The target was uL29, a protein of the large subunit of the bacterial ribosome. Its binding site was a largely helical surface where tyrosine, methionine and leucine side chains lay among charged residues, many of them basic.

Target sequence: MKEIKDLNLKELKKLNDLDEKALKAELSTSAKNLYVLSMKKEVGELKQTHLIKALRRYIAQVKTVANSKGLNIG

Starting nanobody: QVQLQESGGGLVQAGGSLRLSCAASGSLSSDDILGWYRQAPGKLRELVAAIITDDNLLYADSVKGRFTISRDNAKNTVYLQMNSLKAEDTAVYYCNAFRRLRYGYYIYWGQGTQVTVSS

Here is the predicted structure of the unmutated complex.
Amino acid sequence: MKEIKDLNLKELKKLNDLDEKALKAELSTSAKNLYVLSMKKEVGELKQTHLIKALRRYIAQVKTVANSKGLNIG
Amino acid sequence: QVQLQESGGGLVQAGGSLRLSCAASGSLSSDDILGWYRQAPGKLRELVAAIITDDNLLYADSVKGRFTISRDNAKNTVYLQMNSLKAEDTAVYYCNAFRRLRYGYYIYWGQGTQVTVSS
């Protein structure tokens, strides 16, 4: 995973269209990607550290969308 | 605070098997990601296997089909079953826990256990 596009992040408009199952899937996939990138940084393999910040921002965005719909996705 | 202790390492002939254990003490959450890493001399520590969730396991390509990660929640223990061992599997094996926080994460490491595979 080398570039922001490799994260397959969705725009806010698309996130607002997702149902509970799809939002849970987005959170699950993003949490896995955060683990992988964070561990690569830990062991000295990650050059593109801005990807971690972008992913944290995205996870927060997914949670905000879920909260606005009254959903608890984690 | 999480403390991790590996055991089960040793000397084994190529083609053989070993089972590594990692006992966790302290407050381990069900949301923590547990894994095994290894480091050979002169190399970076690398992923071997991780339990992302009970239904989502991650393996390095070099160990797929040979190694199996599992956990026993009642014993707070993570296992690595290593079969069909090869010389290139020789390394110090580290247990790891990854905890996501609101504004970051914590990474916990064990002290490591040596695995040596003889030809």
């Amino acid at each position: 995973m080398k570039e922001i596009k490799d994260l397959n992040l969705k725009e806010l408009k698309k996130l607002n269209d997702l149902d509970e199952k799809a939002l849970k899937a987005e959170l699950s996939t993003s949490a896995k990607n955060l683990y992988v990138l964070s561990m690569k940084k830990e062991v000295g393999e990650l050059k593109q550290t801005h990807l971690i910040k972008a992913l944290r921002r995205y996870i927060a965005q997914v949670k905000t969308v879920a909260n606005s719909k009254g959903l608890n996705i984690g | 605070q999480v403390q991790l202790q590996e055991s089960g390492g040793g000397l084994v002939q190529a083609g053989g098997s070993l089972r590594l254990s990692c006992a966790a003490s302290g407050s381990l959450s069900s949301d923590d990601i547990l894994g095994w890493y290894r480091q050979a001399p002169g190399k970076l520590r690398e992923l071997v296997a991780a339990i992302i969730t009970d239904d989502n396991l991650l393996y390095a390509d070099s160990v797929k089909g040979r190694f199996t990660i599992s956990r026993d929640n009642a014993k707070n223990t993570v296992y690595l079953q290593m079969n069909s061992l090869k010389a290139e599997d020789t390394a110090v094996y580290y247990c790891n826990a990854f905890r996501r926080l609101r504004y970051g994460y914590y990474i916990y490491w064990g002290q490591g256990t040596q695995v040596t595979v003889s030809s």

All structures and binding effects described here, however plausible, were computed rather than measured. Numbering is sequential along each chain and follows no antibody scheme.

At the start, binder Ile33, Tyr37, Ala50 and Ile52 surrounded target Tyr35, while binder Asn96, Ile107 and Trp109 met target Met39. Phe98, in the binder's CDR3 loop, touched both.

## Variant 1

Engineered into the starting design, Asn56→Tyr, Phe98→Leu and Arg100→Glu greatly loosened predicted binding. Binder Asn56 had grazed target Lys32, Phe98 had covered target Tyr35, Ser38 and Met39, and Arg100 had rested on target Leu34. No reliable complex emerged, and the loss could not be assigned to one mutation.

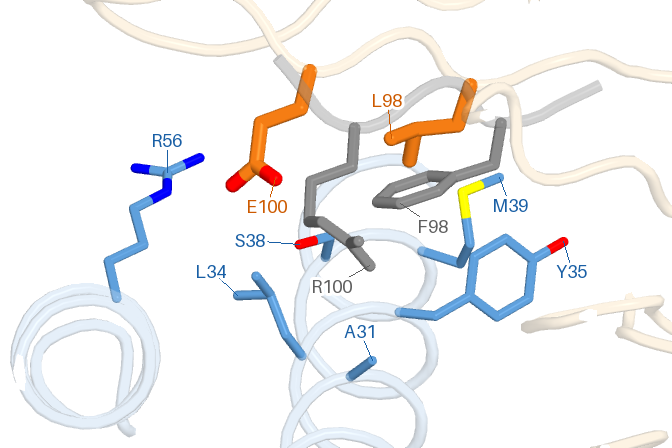
Phe98→Leu and Arg100→Glu, with old side chains gray, new ones orange, and target residues including Leu34, Tyr35 and Met39 blue. The close-ups each come from a single predicted structure, whose polar contacts are dashed; some don't hold up in repeat predictions, and the text doesn't count them.

## Variant 2

The Arg100→Phe variant had about the same predicted affinity as the starting design and was not kept. Phenylalanine removed a positive charge near target Lys63, retained target Leu34 and reached Tyr35. Hydrogen bonds appeared elsewhere, but binder Trp109 lost its hold on target Glu42, perhaps cancelling the gains.

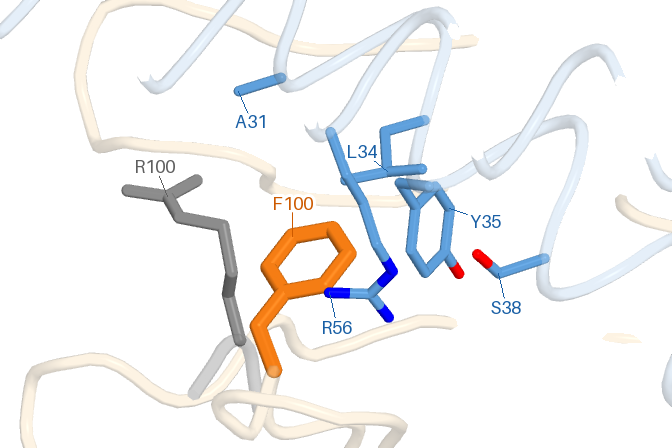
Arg100→Phe beside target Leu34, Tyr35 and Arg56.

## Variant 3

With Tyr103→His, modelled binding held roughly steady. This CDR3 tyrosine had only brushed target Arg56, and histidine made no lasting contact, so little seemed to depend on either ring. The starting design remained the best so far.

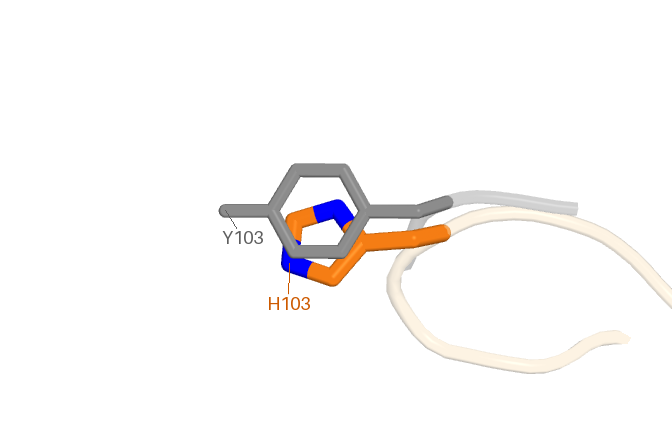
Tyr103→His, with no target residue near enough to show.

## Variant 4

Given Tyr105→Gln, the binder was expected to bind better. The CDR3 tyrosine had leaned on target Ser38, whereas glutamine hydrogen-bonded to target Arg56. Its flexible arm ends in an amide that can accept a hydrogen bond from arginine, which probably suited this polar patch. The mutation was carried forward.

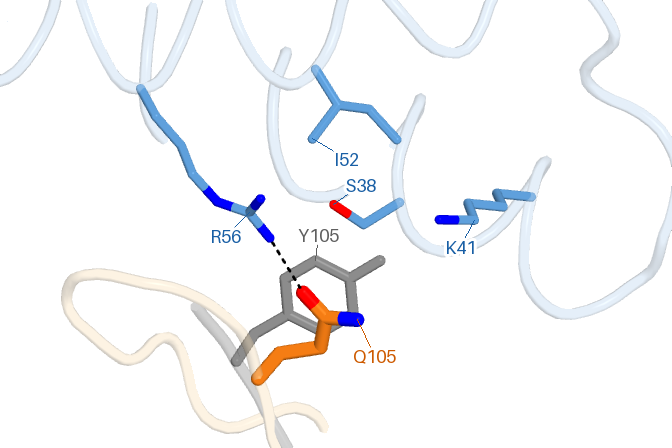
Tyr105→Gln among target Ser38, Lys41, Ile52 and Arg56.

## Variant 5

Carrying Phe98→Leu, the binder was predicted to attach less firmly than the best design so far. Leucine still met target Tyr35 and Met39 but no longer reached Ser38, and binder Gln105 lost its bond to target Arg56. New hydrogen bonds from binder Asn56 to target Ser28 apparently did not compensate.

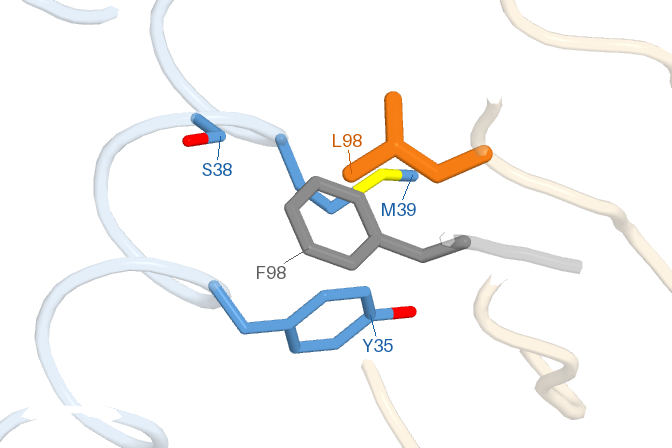
Phe98→Leu against target Tyr35, Ser38 and Met39.

## Variant 6

Introduced into the best design so far, Phe98→Leu, Arg100→Glu and Ile107→Val weakened computed binding. Glutamate formed a salt bridge with target Arg56, and valine kept isoleucine's contacts with target Met39 and Glu42. However, leucine missed target Ser38, and the binder's framework lost a hydrogen bond to target Tyr35 and its packing against Val43. These losses may have outweighed the charge pair.

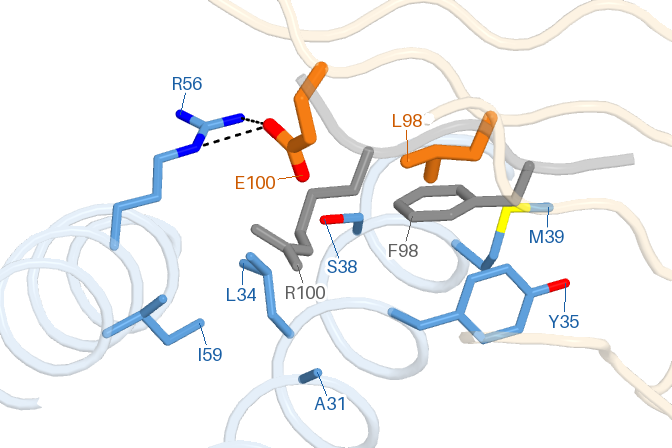
Phe98→Leu and Arg100→Glu near target Tyr35, Met39 and Arg56.

## Variant 7

The variant with Ala50→Ile, Phe98→Ser and Gly104→Trp had far lower predicted affinity and no dependable binding geometry. Binder Ala50 and Phe98 had both touched target Tyr35, while Gly104 had skirted target Arg56. Serine may have left a cavity, or the larger residues may have crowded the interface.

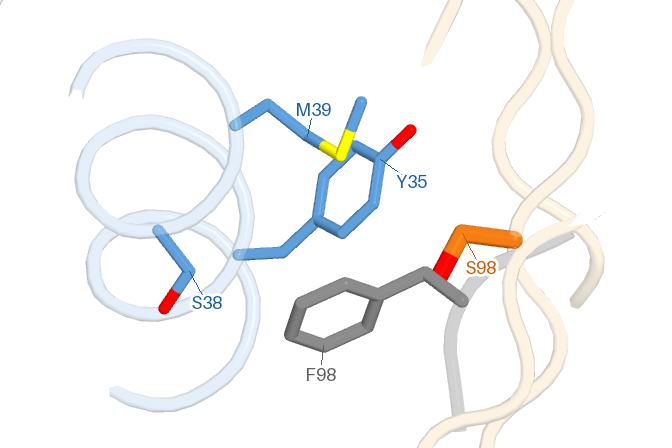
Phe98→Ser facing target Tyr35, Ser38 and Met39.

## Variant 8

With Asn56→Tyr, predicted binding worsened. The CDR2 asparagine had scarcely reached target Lys32, whereas tyrosine lay against it and formed a hydrogen bond. These added contacts did not explain the decline.

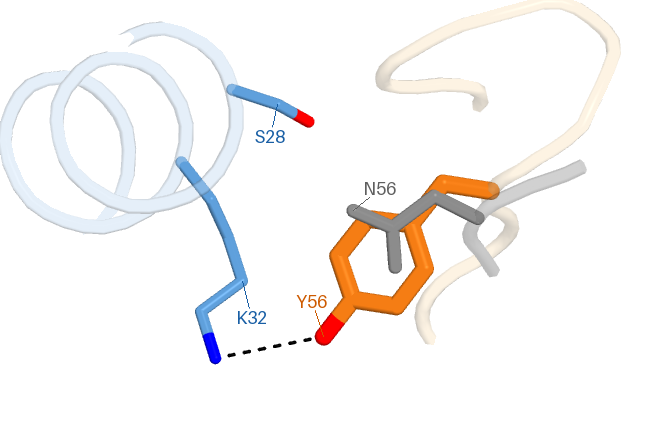
Asn56→Tyr beside target Ser28 and Lys32.

## Variant 9

Given Ala50→Pro, Leu58→Val and Arg100→Tyr, the binder was expected to bind far worse. Binder Ala50 had touched target Tyr35, Leu58 had grazed the same helix, and Arg100 had met target Leu34. The variant could not be placed reliably. Proline, which lacks a backbone amide hydrogen, might have disturbed the strand at CDR2, but it was not tested alone.

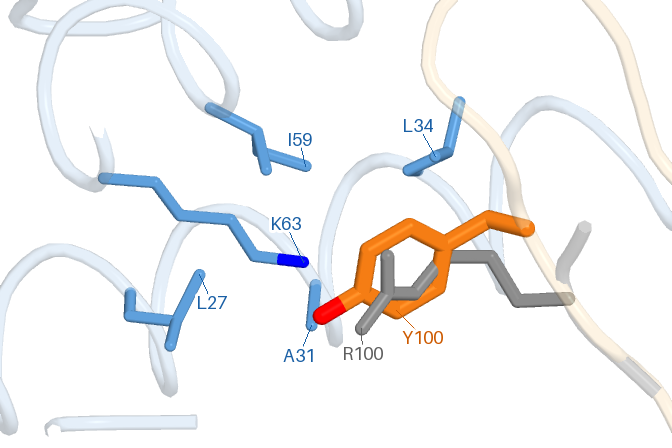
Arg100→Tyr near target Leu34, Ile59 and Lys63.

## Variant 10

Carrying Asn56→Tyr and Arg100→Leu, the binder attached less firmly in the prediction. Tyrosine extended asparagine's slight contact into packing against target Ser28 and Lys32. Leucine kept target Leu34, added Ile59 and removed the like charge near Lys63. The contacts looked favorable and left the result unexplained, although Asn56→Tyr had also fared worse alone.

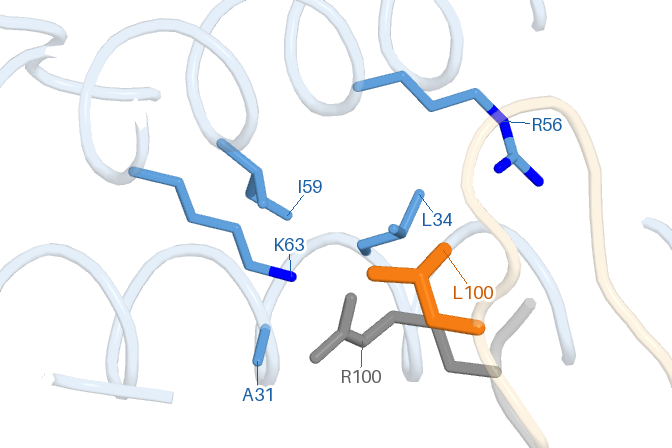
Arg100→Leu among target Leu34, Arg56, Ile59 and Lys63.

## Variant 11

Built into the best design so far, Tyr103→Gly and Gln105→Tyr loosened modelled binding. Binder position 103 stayed at the margin, while the restored Tyr105 gave up the hydrogen bond to target Arg56 and returned to target Ser38. Reversing the earlier gain was the likelier cause, though glycine could also have slackened the loop.

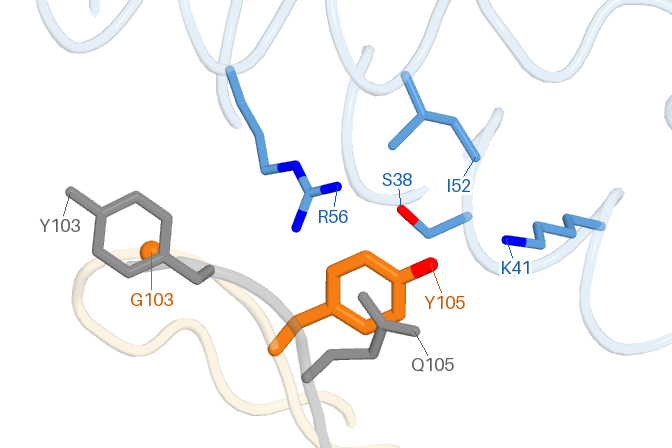
Gln105→Tyr and Tyr103→Gly near target Ser38 and Arg56.

## Variant 12

The variant combining Asn56→Tyr, Phe98→Leu and Arg100→Leu had higher predicted affinity than the best design so far. Binder Tyr56 lay against target Ser28 and Lys32. Binder position 100 shifted from target Leu34 to Arg56 and Ile59, while position 98 exchanged target Ser38 for Leu34 and kept Tyr35 and Met39.

Phe98→Leu alone had fared worse, as had the other two mutations together. The side chains therefore seemed to cooperate, perhaps because the two leucines could share the nonpolar surface in a new arrangement. All three mutations were carried forward.

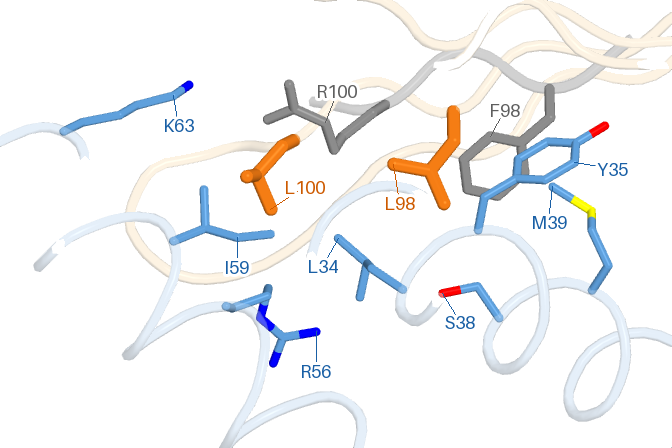
Phe98→Leu and Arg100→Leu against target Leu34, Tyr35, Met39, Arg56 and Ile59.

## Variant 13

With Ser29→Leu and Tyr106→Lys, computed binding improved. Neither position, in CDR1 and CDR3 respectively, held a steady target contact before or after. Salt bridges nevertheless appeared from binder Asp31 to target Lys63 and from binder Asp55 to target Lys24, suggesting an indirect adjustment of the loops. Both mutations were kept, their separate contributions unknown.

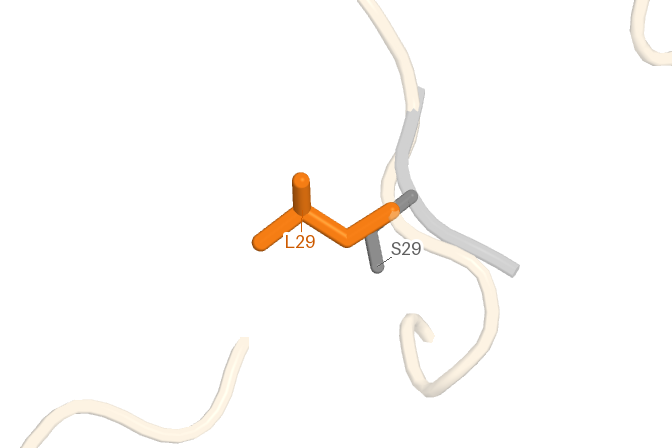
Ser29→Leu, with no target residue close enough to draw.

## Variant 14

Given Gln105→Ala, the binder was expected to bind far worse. In the best design so far, glutamine lay against target Arg56 and hydrogen-bonded to both it and Ser38. A methyl group could supply neither bond, and no trustworthy complex was found, suggesting that the amide anchored CDR3.

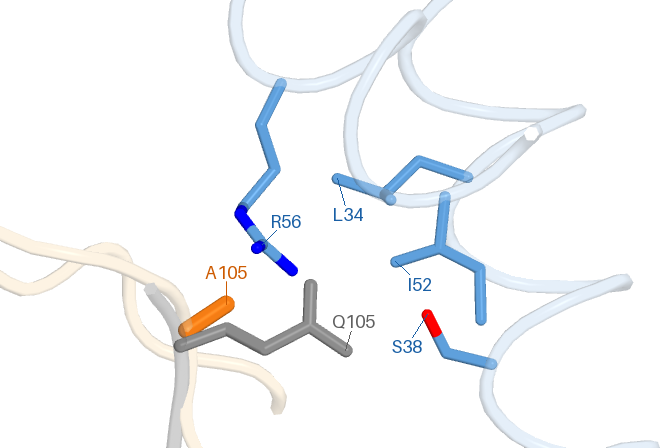
Gln105→Ala, laid onto the earlier design's pose, near target Ser38 and Arg56.

## Variant 15

Carrying Leu98→Arg, the binder was predicted to attach much less firmly. Leucine had spanned target Leu34, Tyr35 and Met39, but arginine retained only Tyr35, and the binder sat differently. The cost of burying a charge in this nonpolar patch probably displaced it.

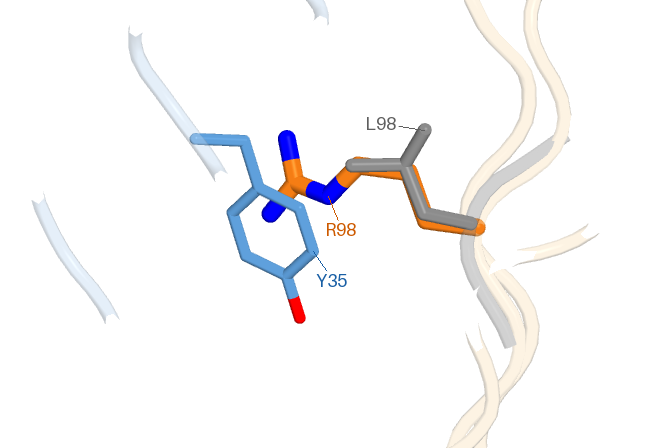
Leu98→Arg beside target Tyr35, with the old binder laid onto the new pose.

## Variant 16

Engineered into the best design so far, Gly35→Phe and Asn96→Trp sharply weakened predicted binding. Binder Gly35 had just reached target Tyr35, while binder Asn96 had hydrogen-bonded to that tyrosine and nestled against it and Met39. No convincing arrangement remained, plausibly because two bulky rings left the target tyrosine too little room.

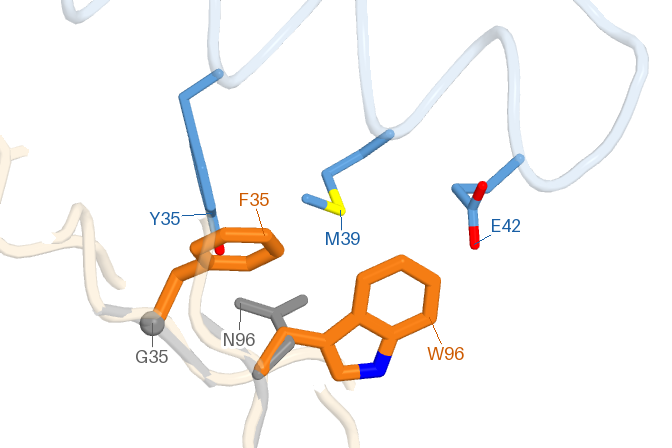
Asn96→Trp and Gly35→Phe, laid onto the earlier design's pose, near target Tyr35, Met39 and Glu42.

## Variant 17

The variant with Ala50→Met, Thr53→Asn and Gln105→Met had much lower computed affinity, and its placement was uncertain. Binder Thr53 had hardly touched target Ser28. Likelier causes were crowding of target Tyr35 by binder Met50, or the loss of glutamine's hydrogen bonds to target Ser38 and Arg56.

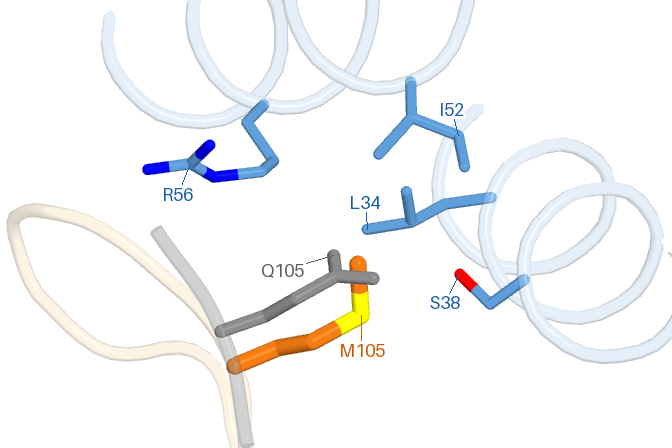
Gln105→Met among target Leu34, Ser38, Ile52 and Arg56.

## Variant 18

With Ile52→Asn, Tyr56→Trp and Ile107→Phe, modelled binding worsened greatly. Binder Ile52 and Tyr56 had both lain against target Lys32, and binder Ile107 had covered target Ser38, Met39 and Glu42. Added polarity or bulk may have spoiled these fits, but no reliable structure showed which.

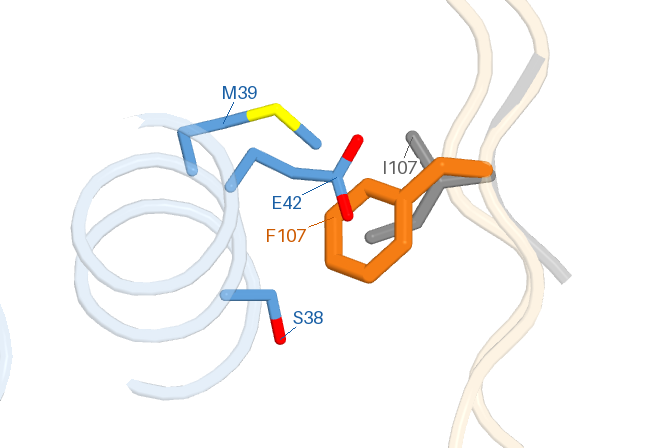
Ile107→Phe, laid onto the earlier design's pose, against target Ser38, Met39 and Glu42.

## Variant 19

Given Asn96→Leu and Gln105→Leu, the binder was predicted to bind far worse. Replacing both amides removed their hydrogen bonds to target Tyr35, Ser38 and Arg56. The binder shifted, leaving its Leu96 only grazing target Tyr35 and Met39, and its Leu105 on target Ala31 and Lys32. Those directional bonds had probably helped fix its orientation.

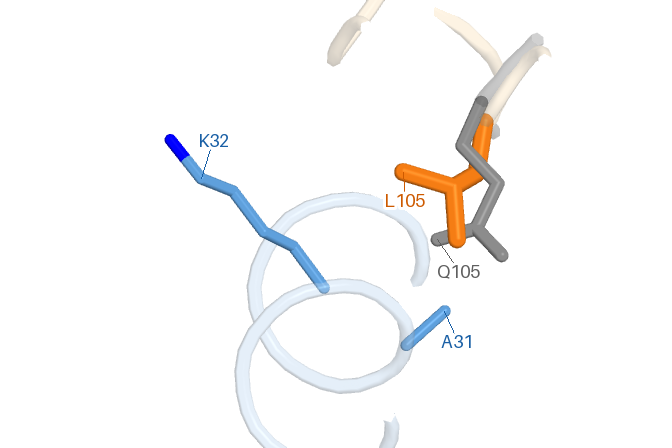
Gln105→Leu near target Ala31 and Lys32, with the old binder laid onto the new pose.

## What the predictions favored

The best design overall was variant 13, predicted to bind far better than the start. It carried Ser29→Leu, Asn56→Tyr, Phe98→Leu, Arg100→Leu, Tyr105→Gln and Tyr106→Lys.

Final sequence: QVQLQESGGGLVQAGGSLRLSCAASGSLLSDDILGWYRQAPGKLRELVAAIITDDYLLYADSVKGRFTISRDNAKNTVYLQMNSLKAEDTAVYYCNALRLLRYGQKIYWGQGTQVTVSS

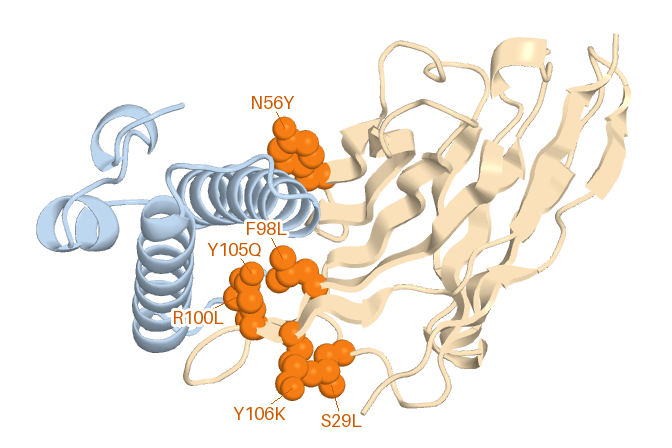
The final complex, with the target pale blue, the binder pale orange, and side chains that differ from the start as orange spheres.

The predictions favored a close, largely nonpolar enclosure for target Tyr35 and Met39, built from binder Ile33, Tyr37, Ala50, Ile52, Leu98, Ile107 and Trp109. Leucine at 98 was favored only alongside Leu100 and Tyr56, which extended the packing across the helical surface.

Polar partners completed the fit. The clearest preference was for glutamine at binder position 105, bonding to target Ser38 and Arg56. Binder Asn96 and Trp109 hydrogen-bonded to target Tyr35 and Glu42 respectively, and binder Asp31 and Asp55 paired with outlying target lysines.

The predictions argued against arginine at binder position 98 and against removing the amide at 105. On the weaker evidence of combined mutations, they also favored keeping binder positions 35, 50 and 96 small, leaving room for target Tyr35.